Engineer: How does a nanobody grip a mostly helical patch where an exposed phenylalanine sits among acidic and basic side chains? The target is an acylphosphatase from Candidatus Woesearchaeota.

Target sequence: MKQVRLKIYGDVQGVGFRFFVKQQARLLGLKGFVRNERDFVEVVAQGPDFKADDFVRKCKRGPIMSTVKKVEVAEEPLSELGDFEIMI

Starting nanobody: DVQLVESGGGVVQPGGSLRLSCVASGYSISGFAMGWYRQAPGKEREKVAHIFIDGDTTYADSAKGRFTISRDESKNTVYLQMNSLRPEDTAAYYCRAYDYISDASYWGQGTLVTVSS

A model of the two together, with the target as the first chain:
């Protein structure tokens, strides 16, 4: 089990990016959340290390309408997280 | 049960190359994500490379540009090509098969790589 935090920069707001992230996370059974920040999309995902790694590579590609320019990835301590949701 | 047997380890001088093999039995590797991990004495086991079911790959920073994971489904085998080996690459190397449905992992017994002059 691991927990990762992503900060995703680029043309990633207003293009269904958060829905894409939620869909990928739920297909993999990951817990956590995604939200828009001022200059980036922030994601926290928790699950088995292979699934978390798989999820990160999918977020780096993004949906077809987005342009992902940079992704910052950090591992962080496990916390209590619910089913994957979009947060405001 | 998936059984994994690693081979190809040995002693090599810095700058040398080795190819590790991981032969799977019991199940086809096509249904698993596969990985190579390593553990040096006194250290935690760490990711070296992953290869996903779709064939895409990811690498630890220490392996990028020097190591290549690949698979040959006809031989039910996963490889790790290691080039430009350094003394800090000395470790036991383990093959891992990961089942997305059960979250189970299957591990080989490991193969030893020693890089020294």

Analyst: It has to cover the ring while pairing the charges around it. All structures and effects here are predictions, with no binding measurements behind them. Numbering is sequential along each chain, not an antibody scheme.

Engineer: What does D56T/T58S do in the binder's CDR2?

Analyst: D56 forms salt bridges with target R57 and R61, while T58 hydrogen-bonds to target D53 and rests on R57. The design is predicted to bind more weakly. T56 hydrogen-bonds to R57 and S58 only grazes D53, so lost charge pairing and packing may both contribute.

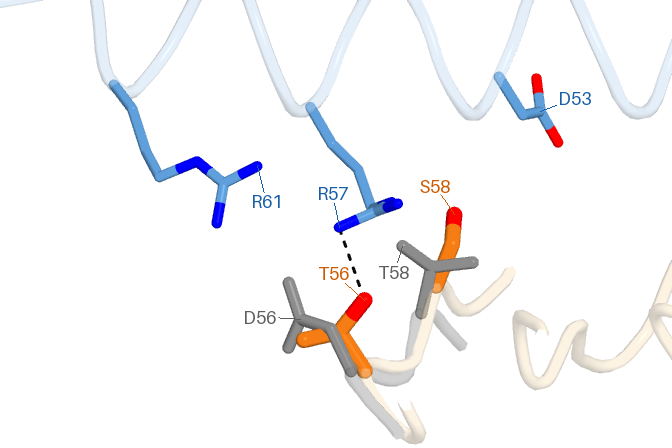
D56T/T58S beside target D53, R57 and R61, with old side chains gray, new ones orange and target residues blue. Dashes in these pictures mark polar contacts in a single prediction; a bond that most other predictions lack is treated as absent in the text.

Engineer: And T58G/R96I/Y100H?

Analyst: Besides T58, this replaces two CDR3 residues. R96 pairs with target D49 and lies against F50. Y100 contacts target L28 and hydrogen-bonds to D54, with a backbone hydrogen bond involving K51. Predicted binding is far weaker, with no reliable pose. Isoleucine cannot form R96's salt bridge, one possible cause.

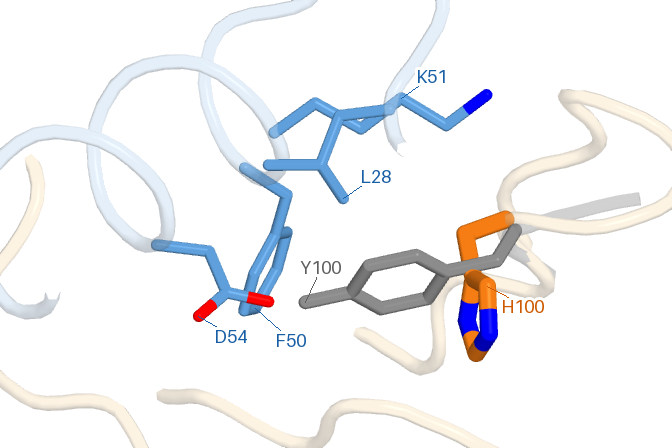
Y100H overlaid on the earlier pose, near target L28, F50, K51 and D54.

Engineer: What about T58N/Y98W/Y100F?

Analyst: The additional position, Y98 in CDR3, sits against target P48, F50 and K51. This design is predicted to bind far more weakly, and its placement is uncertain. Tryptophan may crowd the site, and phenylalanine lacks tyrosine's hydrogen-bonding hydroxyl.

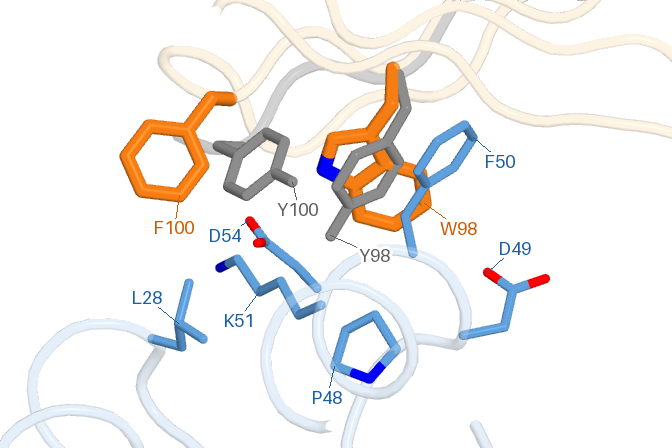
Y98W/Y100F overlaid on the earlier pose, around target P48, F50, K51 and D54.

Engineer: How does I53Y/D54E fare?

Analyst: In CDR2, I53 has no steady target contact and D54 pairs with target R57. The design is predicted to bind more tightly and becomes the running best. E54 keeps the salt bridge and Y53 finds no lasting partner, so the contacts leave the gain unexplained.

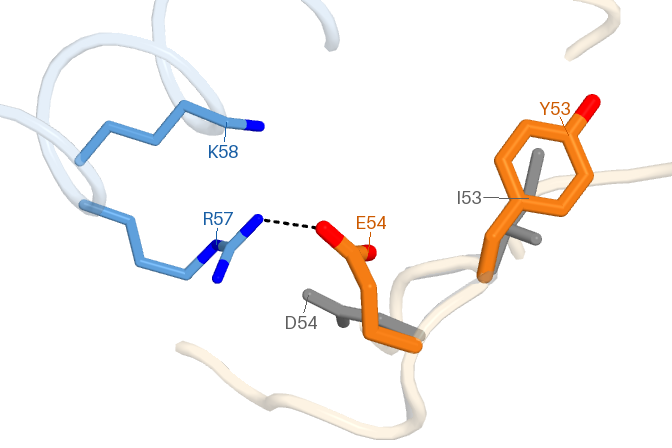
I53Y/D54E near target R57 and K58.

Engineer: On that background, F52Y/D56G?

Analyst: F52, in CDR2, lies across target F50, D53, D54 and R57, and D56 bridges the two target arginines. Predicted binding is about unchanged, so the running best stays. Y52 hydrogen-bonds to the backbone of target F50 and D54. That may offset losing D56's salt bridges and the hydrogen bonds from binder H50 and T58 to target D53.

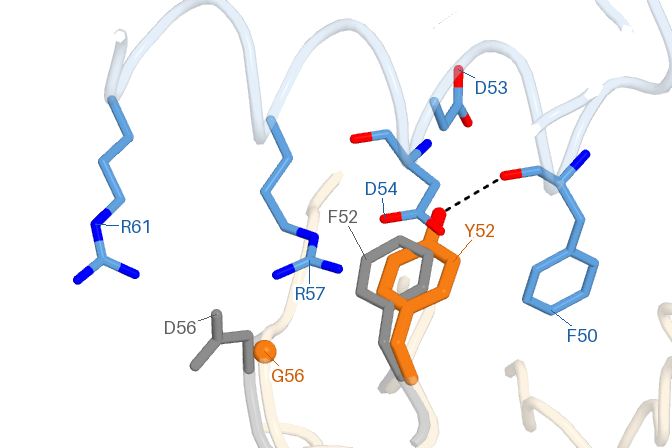
F52Y/D56G beside target F50, D53, D54, R57 and R61.

Engineer: What about F52S/Y98W?

Analyst: Both original rings touch target F50, and Y98 also meets K51. The pair is predicted to bind far more weakly, without a dependable pose. Serine probably leaves a gap, though tryptophan could also be responsible.

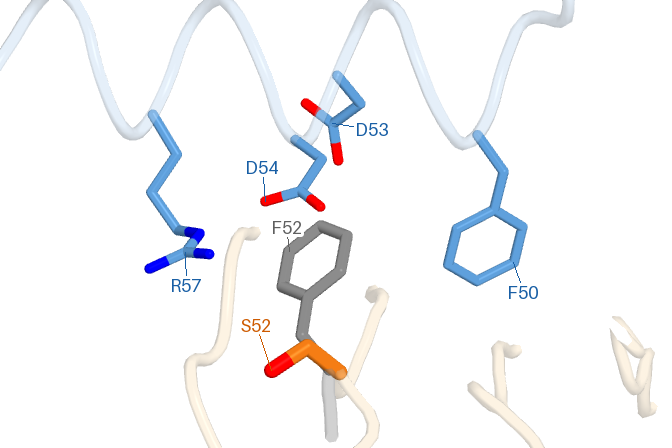
F52S overlaid on the earlier pose, near target F50, D53, D54 and R57.

Engineer: And Y98W/Y100F, keeping F52?

Analyst: These tyrosines both contact target K51. Far weaker binding is predicted, and no clear pose emerges. Changing these two rings is enough, but their separate effects are unknown.

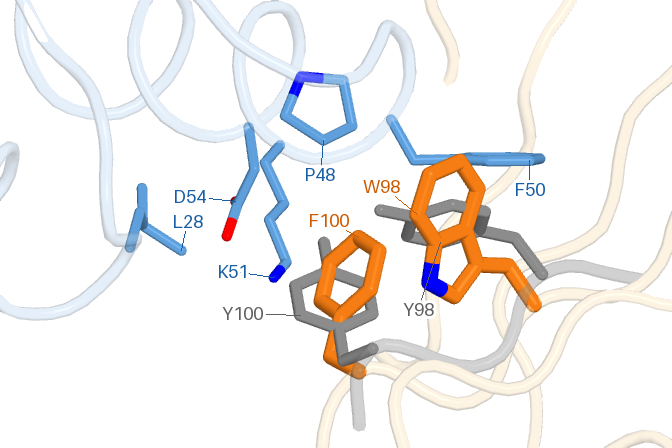
Y98W/Y100F beside target L28, P48, F50, K51 and D54.

Engineer: What happens with F52M/Y98E?

Analyst: This replaces the same two rings that touch target F50. The design is predicted to bind much more weakly, with its orientation unresolved. Methionine lacks a flat face, and glutamate puts charge beside a hydrophobic ring; either could hurt.

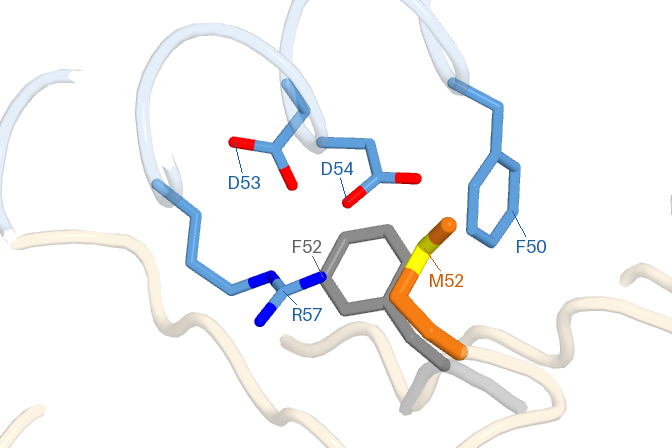
F52M overlaid on the earlier pose, near target F50, D53, D54 and R57.

Engineer: How about T58N/Y100F?

Analyst: T58 hydrogen-bonds to target D53, and Y100 to target D54. Predicted binding weakens sharply and the pose is uncertain. With Y98 intact, suspicion falls on the missing hydroxyl at 100, although asparagine may also fit poorly.

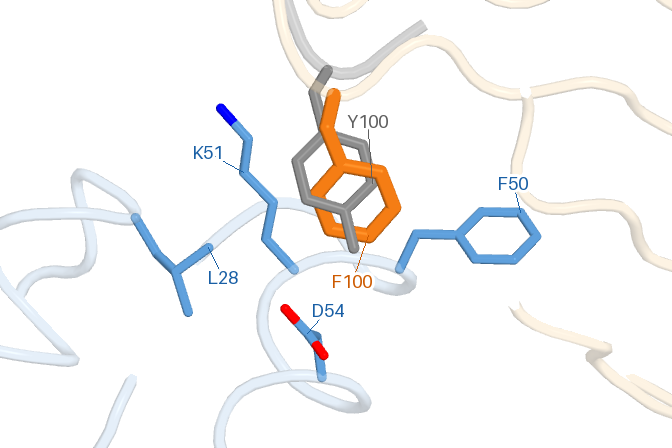
Y100F beside target L28, F50, K51 and D54.

Engineer: And Y98F/Y100W?

Analyst: Y98 covers target F50 and K51, while Y100 reaches L28, K51 and D54. The result is predicted to bind far more weakly, with no trustworthy placement. Both positions stay aromatic, suggesting that shape or hydroxyl groups matter too.

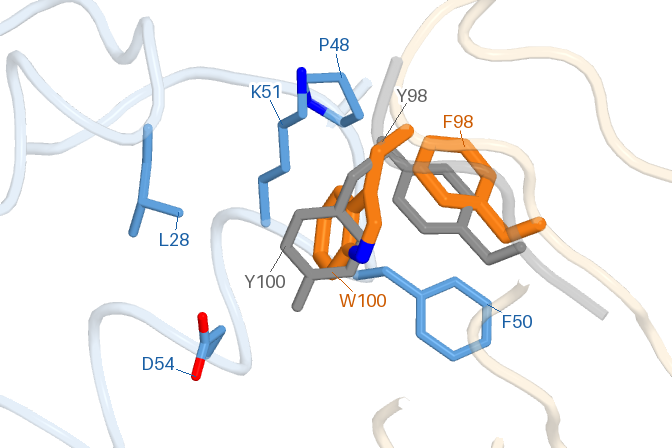
Y98F/Y100W near target L28, P48, F50, K51 and D54.

Engineer: What does D56A/Y100W give?

Analyst: It alters the partners of target R61 and L28, on opposite sides of the patch. The design is predicted to bind more weakly. W100 contacts target L28, F50, K51 and D54 and keeps the backbone hydrogen bond, but loses the bond to D54. A56 touches target R57 without salt bridges, and binder F52 and T58 slip off that arginine. Tryptophan can apparently fit, but the pair sacrifices polar contacts.

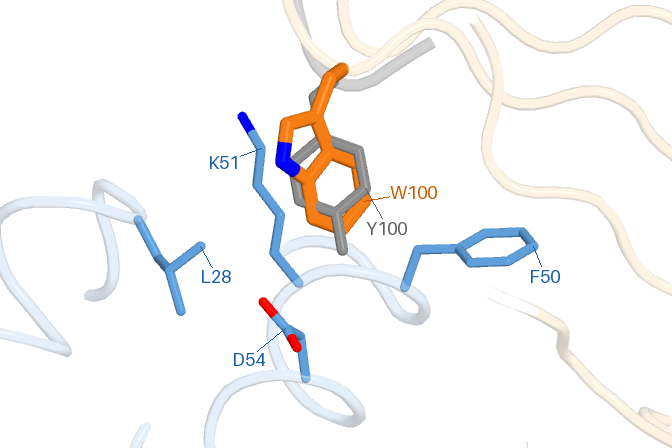
Y100W beside target L28, F50, K51 and D54.

Engineer: What about G35R/Y100F?

Analyst: G35, in CDR1, just brushes target F50, and Y100 bonds to target D54. Binding is predicted to be far weaker, and no pose is convincing. Arginine may lack room, but every design containing Y100F has fared similarly.

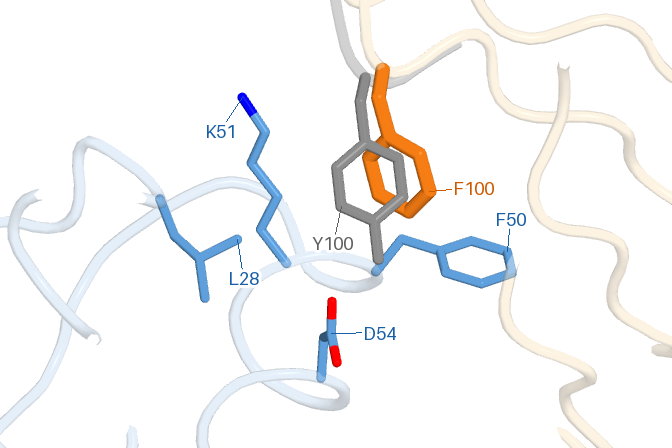
Y100F overlaid on the earlier pose, near target L28, F50, K51 and D54.

Engineer: And A33V/Y53E/E54D?

Analyst: A33, in CDR1, touches target F50, Y53 has no stable partner, and E54 pairs with target R57. This design is predicted to bind far more weakly, without a settled pose. Aspartate already made that salt bridge at the start, so valine's bulk or the added charge at 53 seems likelier to blame.

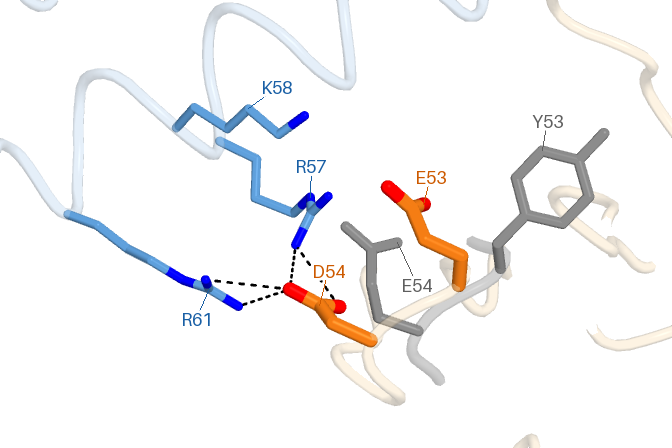
Y53E/E54D near target R57, K58 and R61.

Engineer: How does R96M/Y100Q compare?

Analyst: R96 and Y100 engage target D49 and D54, respectively. Much weaker binding is predicted, with no reliable arrangement. Losing a positive charge and a ring together plausibly loosens CDR3.

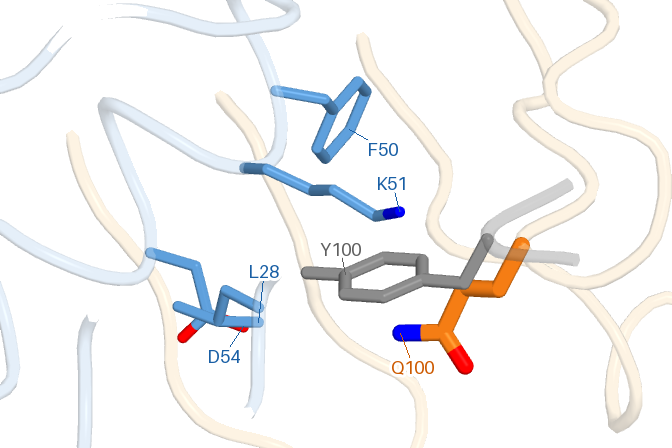
Y100Q overlaid on the earlier pose, near target L28, F50, K51 and D54.

Engineer: What about F52Y/Y53L/E54D?

Analyst: F52 spans target F50, D53, D54 and R57, Y53 lacks steady contacts, and E54 pairs with R57. The design is predicted to bind more tightly, and all three replacements enter the running best. Y52 contacts target F50, D54 and R57, binder D54 keeps the salt bridge, and L53 has no steady partner. Binder H50 and T58 lose their hydrogen bonds to target D53, so the contacts offer no clear explanation.

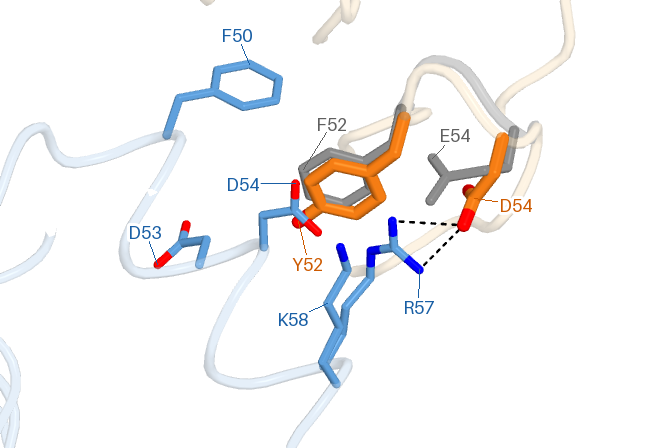
F52Y/E54D beside target F50, D53, D54, R57 and K58.

Engineer: From there, Y52H/R96Q?

Analyst: Both original residues touch target F50, and R96 also pairs with D49. Predicted binding is far weaker. H52 leaves F50, touching target D53 and R57, while Q96 keeps F50 but loses the salt bridge. Binder Y37 gains a hydrogen bond to target D49, and binder K47 approaches the like-charged target K2. Poorer ring coverage and charge matching probably outweigh the new bond.

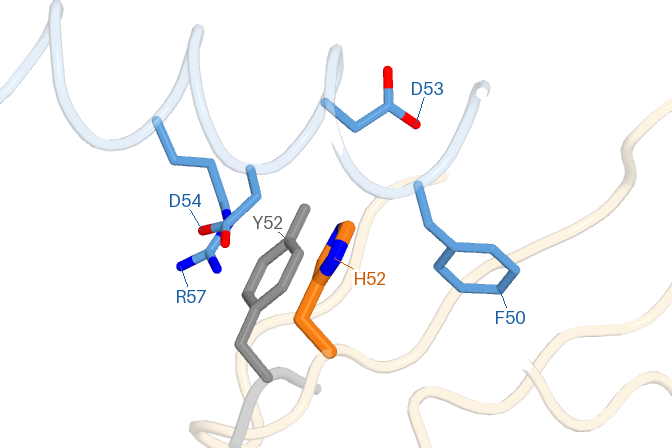
Y52H beside target F50, D53, D54 and R57.

Engineer: And A33Y/Y52D/Y98I?

Analyst: All three original residues contact target F50. The design is predicted to bind far more weakly, with no credible pose. Crowding at 33, two lost rings, or an acid near target D53 and D54 could each contribute.

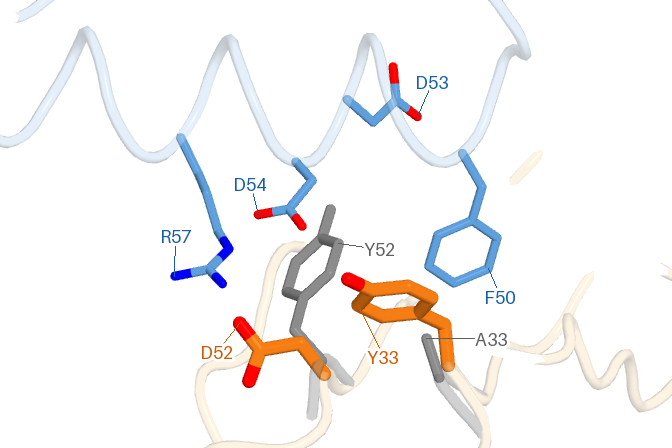
A33Y/Y52D overlaid on the earlier pose, near target F50, D53, D54 and R57.

Engineer: Which design is best overall?

Analyst: The one carrying F52Y/I53L relative to the start, with position 54 back to aspartate. It is predicted to bind far more tightly than the starting nanobody, with moderate confidence in its interface.

Final sequence: DVQLVESGGGVVQPGGSLRLSCVASGYSISGFAMGWYRQAPGKEREKVAHIYLDGDTTYADSAKGRFTISRDESKNTVYLQMNSLRPEDTAAYYCRAYDYISDASYWGQGTLVTVSS

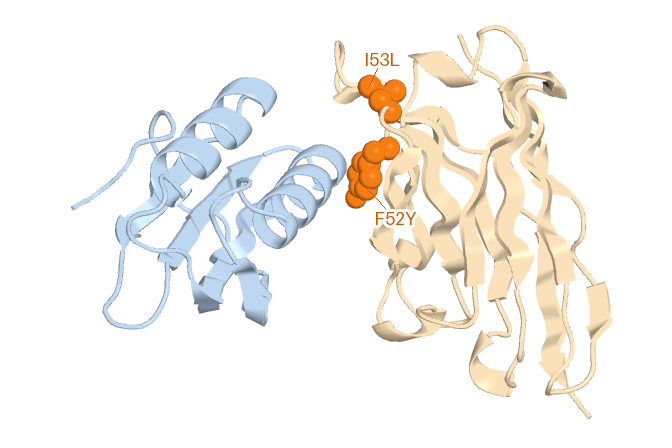
The final complex, target pale blue and binder pale orange, with side chains that differ from the start as orange spheres.

Engineer: So what does this target want from a binder?

Analyst: The predictions favor surrounding target F50 with a small residue at binder 33, histidine at 50, tyrosine or phenylalanine at 52, arginine at 96 and tyrosine at 98. Binder Y100 adds packing on target L28 and K51 and a hydrogen bond to target D54.

Around that core, they favor complementary charges: binder R96 with target D49, framework K47 with target D53, CDR3's D103 with target K51, and either acid at binder 54 with target R57. Binder D56 pairs with target R57 and R61, though one design loses it without a net cost. Both gains put tyrosine or leucine at binder 53, for reasons the contacts don't reveal.

They disfavor replacing binder R96, Y98, Y100 or T58, removing the six-membered ring at 52, and enlarging 33 or 35. Every design combines replacements, so these preferences for individual positions remain inferences.